The binder covered a mostly helical surface of an MPN domain-containing protein from an unclassified Novosphingobium, where isoleucine, leucine and valine side chains lay among charged and polar ones. The binder itself was an 86-residue helical miniprotein. Every structure and outcome here came from a model's prediction of the interface, not from a measurement.

Target sequence: MLAASDRQILEACGHLNEVGSMIVGARALVLASLQEAVTRTKVDPDDANFTNYLSLKLGGRPHEELHAIFVDHAGGFIAEELISIGGTGRVDAKVSVIIRRSIELAASGFYLVHNHPSKCPNPSPDDVRATRQISSVARALEIDLIDHFVIAGRRVVSMRGLDLL

Starting binder, the first template for substitutions: MSEEEREELRRFFEEEAENIFDFAVLVGARIIQLARRRGLDLDRERLEREIEEVLKRFKKYFPDDVLKEMREMMEEVVREYLRLNR

Backbone model:
Amino acid sequence: MLAASDRQILEACGHLNEVGSMIVGARALVLASLQEAVTRTKVDPDDANFTNYLSLKLGGRPHEELHAIFVDHAGGFIAEELISIGGTGRVDAKVSVIIRRSIELAASGFYLVHNHPSKCPNPSPDDVRATRQISSVARALEIDLIDHFVIAGRRVVSMRGLDLL
Amino acid sequence: MSEEEREELRRFFEEEAENIFDFAVLVGARIIQLARRRGLDLDRERLEREIEEVLKRFKKYFPDDVLKEMREMMEEVVREYLRLNR
Repeated sequence: MLAASDRQILEACGHLNEVGSMIVGARALVLASLQEAVTRTKVDPDDANFTNYLSLKLGGRPHEELHAIFVDHAGGFIAEELISIGGTGRVDAKVSVIIRRSIELAASGFYLVHNHPSKCPNPSPDDVRATRQISSVARALEIDLIDHFVIAGRRVVSMRGLDLL
Repeated sequence: MSEEEREELRRFFEEEAENIFDFAVLVGARIIQLARRRGLDLDRERLEREIEEVLKRFKKYFPDDVLKEMREMMEEVVREYLRLNR
């Protein structure tokens, strides 16, 4: 259901358009509420609202998307931006974009978040390697990669929590 | 960073000279940004010392030939910034 577009949800409900509309409306309300909680004052990765937000937003997406969540020196939310789609982008291009946006936004750090349409939340060896490269270059500029989350359906895995960073 | 990871970054910058220029400009801008946040005197000698500190951190990530090109560009960024802000 999380990956389904509004049209797909309504079509799956058939002649019960009222039910489909209620599901889409409820999903949008929940997502907005979670987004507000996540962006209110300080990003807290241990907050269930944060992981629920990521799962609801990205867990059902049909393509891999890499997002960055930029924060200030106090951990306050600045922006969430799409970095790449498809998962085949070059690491060096991602590094340059992330560094540029960090400087432009006056960010002190960032989170990375991406989804696995395959529903397997385990980071790949390539994911870990790319993340470590991004972290290493950013850290040399005093920009902190705080964590990288992998989203698969309702599951959210922290690379730092797995001791991979 | 592994040696393989380091070579991947080196190859990226070798493929296009513009990539190294663009990145070095970003690094130079960041050095100035950090110096301003810390209330440091923004003179040439101080900013060149900050360039050296960043380049030391980059030694394990980039080959020496890339670091040399980055230094030259970052020094140019600093000189131009100071000229425009006199």

## Round 1: E15K/Q33H/L34K

Binder E15 formed a salt bridge with target R90, Q33 hydrogen-bonded to the backbone of target I103, and L34 leaned on target E142. Carrying E15K/Q33H/L34K, the modelled complex appeared less stable than the template. No reliable pose emerged, though a lysine facing target R90 may have turned attraction into repulsion.

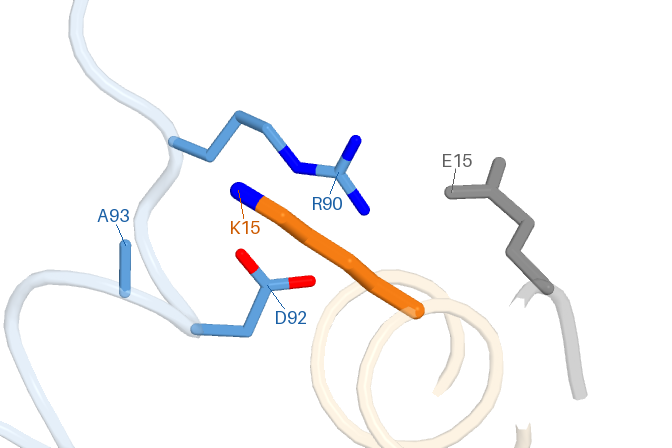
E15K on the template's pose near target R90, D92 and A93, with the old side chain gray, the new one orange and target residues blue. In every panel, a dashed line is a polar contact in that particular model; a bond that most other predictions lack is treated as absent in the text.

## Round 2: E5I/R30K/F58M

Binder E5's backbone bonded to target Q133, and F58 lay against target A140 and L141. Binder R30 touched target I103, L141 and I143 and hydrogen-bonded to the L141 and E142 backbone. Per the model, E5I/R30K/F58M probably lowered affinity. The binder's placement became uncertain, perhaps because lysine could not reproduce arginine's hydrogen bonds.

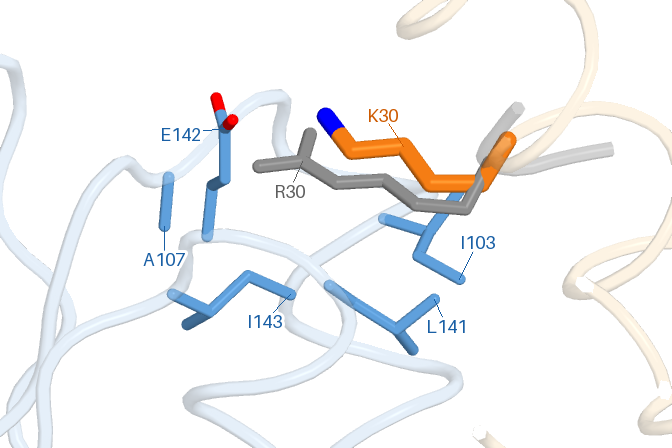
R30K among target I103, L141, E142 and I143.

## Round 3: V54Y/Y61Q

Binder V54 grazed target A140 and L141, while Y61 brushed target S136. In this model, V54Y/Y61Q appeared to leave the design worse at binding. With no dependable pose, crowding by the larger tyrosine remained only a guess.

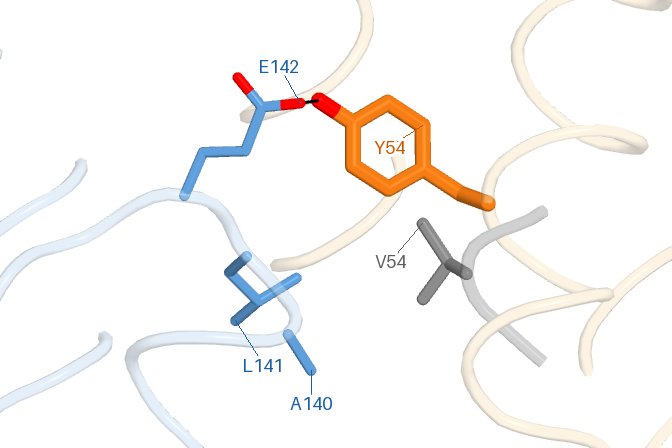
V54Y beside target A140, L141 and E142.

## Round 4: E8M/L34H

Binder E8 hydrogen-bonded to target Q133, and L34 rested on target E142. Predicted affinity for the E8M/L34H variant went down. Its contacts were unresolved, but methionine was unlikely to preserve glutamate's hydrogen bond.

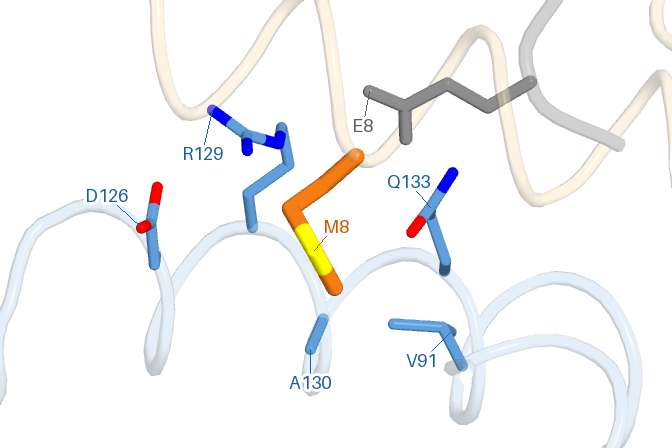
E8M on the template's pose, near target R129, A130 and Q133.

## Round 5: L9V/F12Y

In the binder's first helix, L9 skimmed target Q133 and V137, and F12 sat against target D92. Carrying L9V/F12Y, the modelled complex appeared about as stable as the template, which was retained. In a shifted pose, V9 had no lasting contact and Y12 only grazed target S96 and V97. Gains and losses elsewhere may have cancelled out.

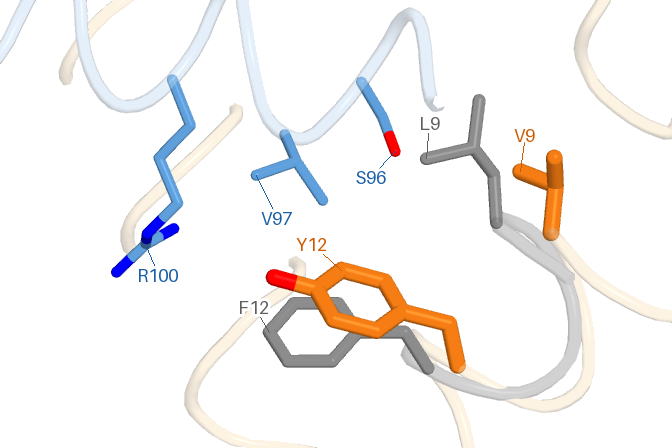
L9V/F12Y near target S96, V97 and R100, with the old binder overlaid on the new pose.

## Round 6: F23W/Q33K

In the binder's second helix, F23 touched target V137 and Q33 held target I103. Per the model, F23W/Q33K probably lowered affinity. No clear pose formed; tryptophan may have been too bulky, or lysine a poor stand-in for glutamine's amide.

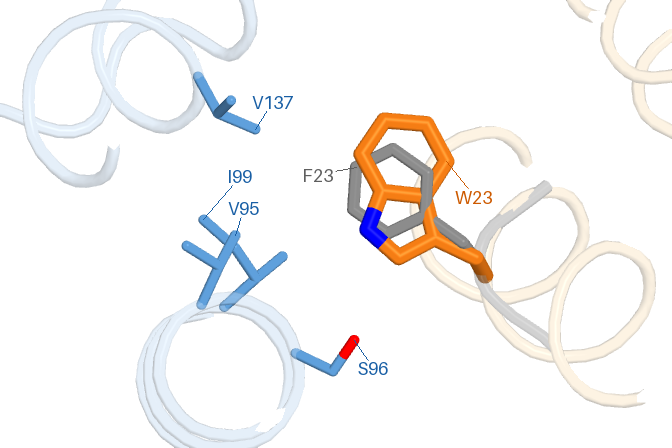
F23W on the template's pose, near target V95, I99 and V137.

## Round 7: F12Y/D22E/V27A

Binder F12 touched target D92, D22 had no regular partner, and V27 met target L141. In this model, F12Y/D22E/V27A appeared to leave the design far better at binding, and it became the template.

The pose shifted, and Y12 hydrogen-bonded to the backbone of target A93 and V95 while nestling against V95 and Q133. Binder E22 brushed target M22, and A27 still met target L141. Tyrosine's hydroxyl plausibly helped, but F12Y had brought no gain alongside L9V, so the accompanying substitutions probably mattered.

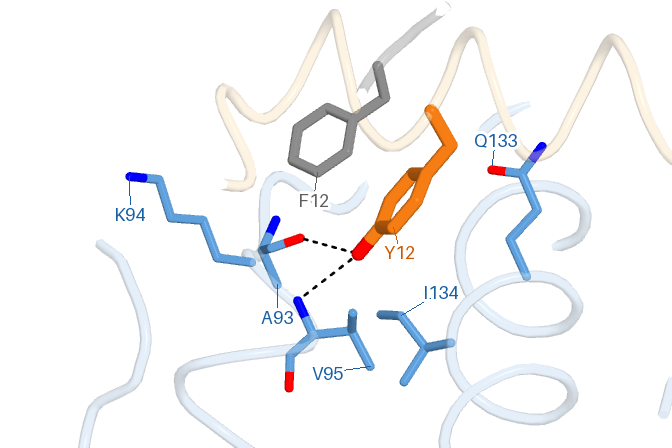
F12Y near target A93, V95 and Q133, with the old binder overlaid on the new pose.

## Round 8: E8R/F58R

Binder E8 now only grazed target R129 and Q133, while F58 covered target A140 and L141. Predicted affinity for E8R/F58R went down sharply. R8 reached target R132 and S136, and R58 bonded to target A140's backbone but left L141. The pose moved, and binder Y12 lost both bonds to the target backbone. The new polar contacts apparently could not repay those losses.

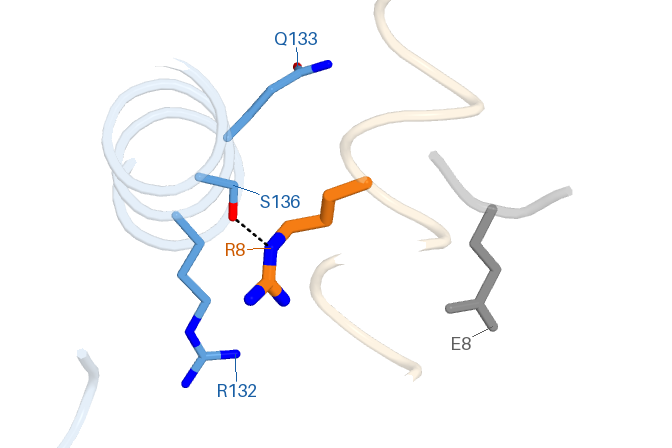
E8R near target R132, Q133 and S136, in the new pose.

## Round 9: N19M/Q33V

Binder N19 had no consistent contact, whereas Q33 bonded to target I103's backbone. Carrying N19M/Q33V, the modelled complex appeared far less stable than the template. The pose was uncertain, possibly because valine's side chain could not supply that hydrogen bond.

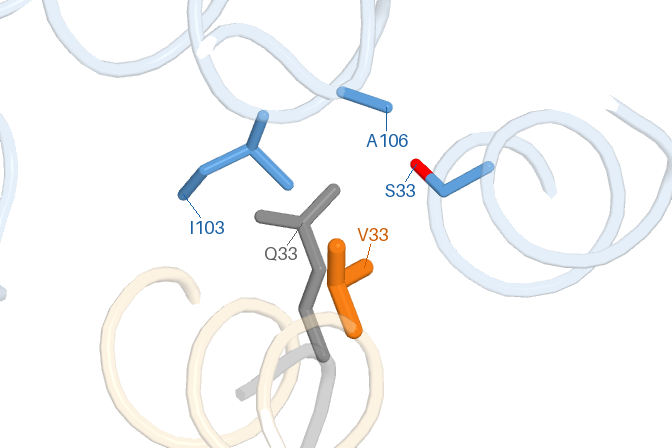
Q33V beside target S33, I103 and A106.

## Round 10: R38H/R57Q/L84I

Binder R38 and R57 both formed salt bridges with target E142, while binder L84 had no steady partner. Per the model, R38H/R57Q/L84I probably lowered affinity greatly. No trustworthy pose remained, and removing both positive charges from around that glutamate was a likely cause.

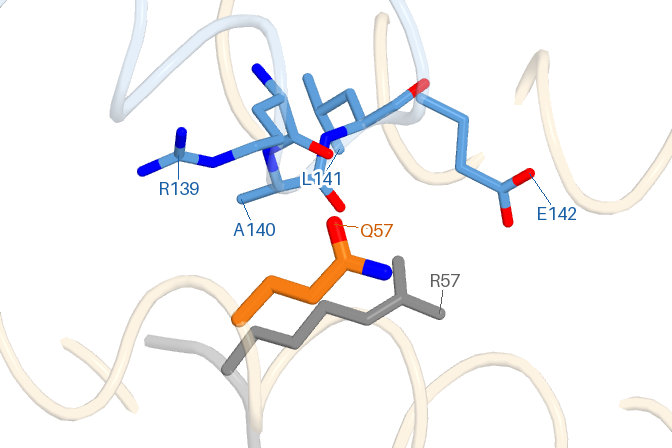
R57Q on the template's pose, near target R139, A140, L141 and E142.

## Round 11: L26I/E80D

Binder L26 nestled among target S96, I99, R100 and I103; binder E80 made no lasting contact. In this model, L26I/E80D appeared to leave the design far worse at binding. I26 kept only target R100, D80 remained unengaged, and binder Y12 lost its bonds to the target backbone as the pose shifted. Isoleucine, branching closer to the main chain, probably fitted this patch poorly.

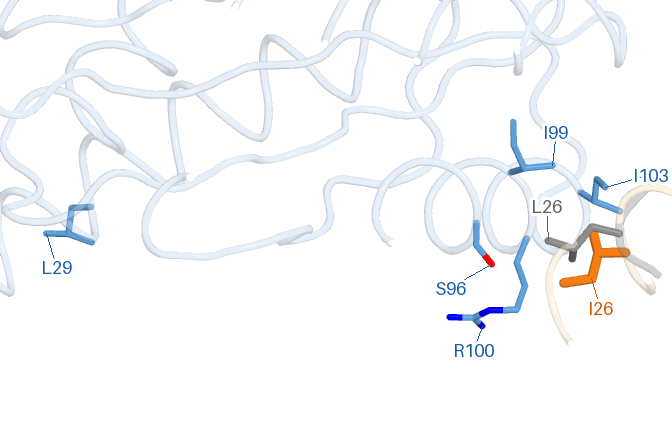
L26I among target S96, I99, R100 and I103.

## Round 12: L26V/R30H/F58L

Binder L26, R30 and F58 together covered the hydrophobic stretch around target I99, I103 and L141. Predicted affinity for L26V/R30H/F58L fell steeply. The binder could not be placed reliably, suggesting that three smaller side chains left this surface underfilled.

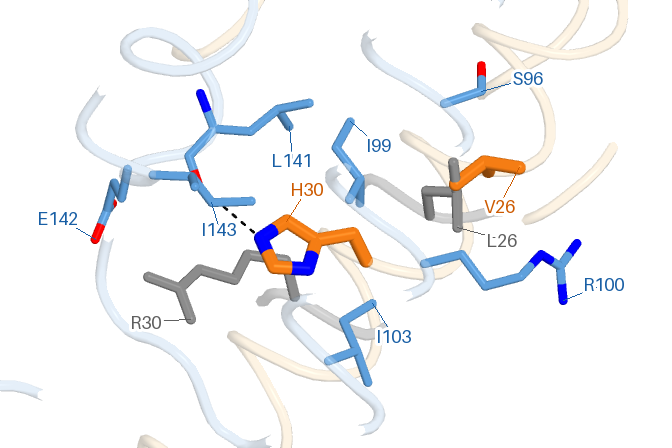
L26V/R30H near target I99, I103, L141 and E142.

## Round 13: A29W/R57V

Binder A29 lightly touched target I103, and R57 engaged target E142 and the backbone of A140. Carrying A29W/R57V, the modelled complex appeared far less stable than the template. No convincing pose emerged. Valine could make neither of arginine's polar contacts, and tryptophan may have crowded the interface.

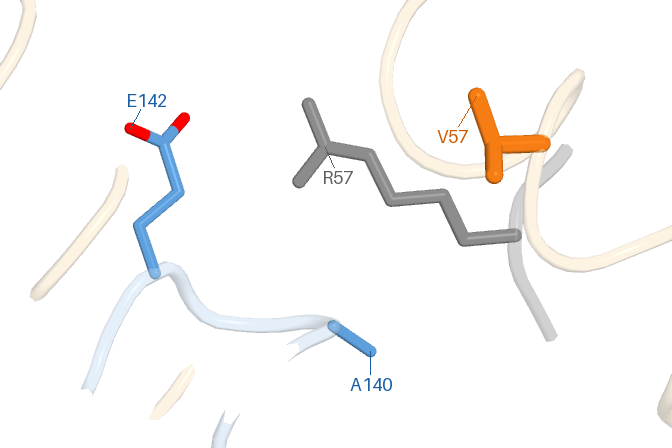
R57V on the template's pose, beside target A140 and E142.

## Round 14: E16N/F58W

E16, in a binder loop, touched target A93 and sat near the similarly negative target D92. Binder F58 rested on target A140 and L141. Per the model, E16N/F58W probably boosted affinity, and this variant became the template.

N16 settled against target D92 and W58 against target L141. As the pose shifted, binder M1 and E5 reached target R139, although Y12 gave up its bonds to the target backbone. Relieved charge repulsion, the larger aromatic ring or both may have helped.

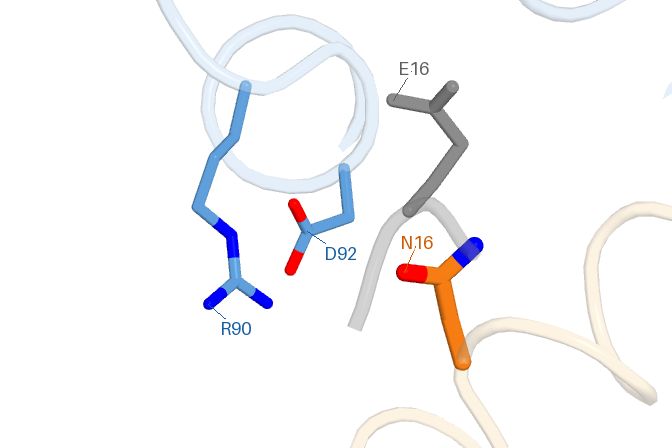
E16N near target R90 and D92, in the new pose.

## Round 15: R6L/E72R

Neither R6 nor E72 of the binder touched the target consistently. In this model, R6L/E72R appeared to leave the design far worse at binding. The pose changed, yet neither new residue found a steady partner, so the contacts did not explain the drop.

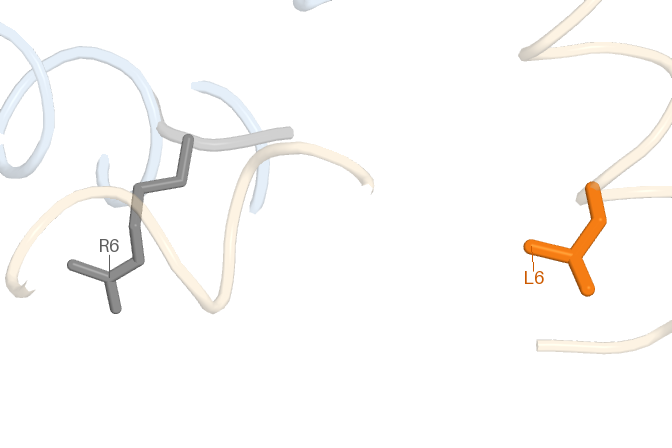
R6L in the new pose, with no target residue close enough to draw.

## What the predictions favored

The best design came from round 14. It carried F12Y/E16N/D22E/V27A/F58W and was predicted to bind far better than the start, with a confidently modelled interface.

Final sequence: MSEEEREELRRYFEENAENIFEFAVLAGARIIQLARRRGLDLDRERLEREIEEVLKRWKKYFPDDVLKEMREMMEEVVREYLRLNR

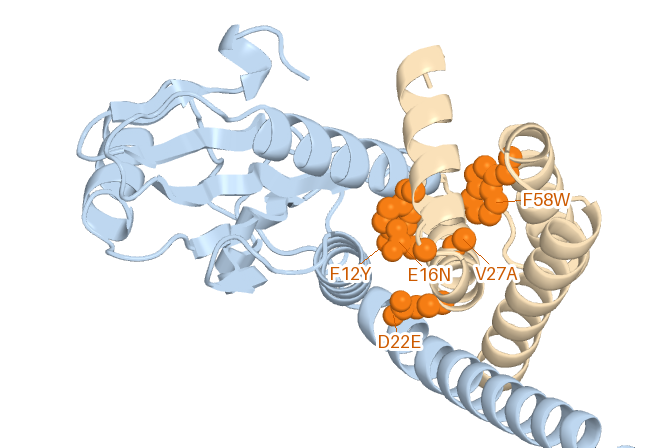
The final complex, with the target pale blue, the binder pale orange and the substituted side chains as orange spheres.

The predictions favored a hydrophobic center, with binder F23, L26 and an aromatic residue at 58 covering target I99, I103, V137 and L141. Around it, binder R30 and Q33 hydrogen-bonded to the target backbone, R38 and R57 paired with target E142, and E22 paired with target R100. Near target D92, the preferred combination was tyrosine at binder position 12 and neutral asparagine at 16.

Because substitutions always came in groups, individual roles remained inferences. Still, the predictions argued against shrinking or reshaping the side chain at binder position 26, losing the ring at 58, replacing Q33, or giving up the arginines at 30, 38 and 57.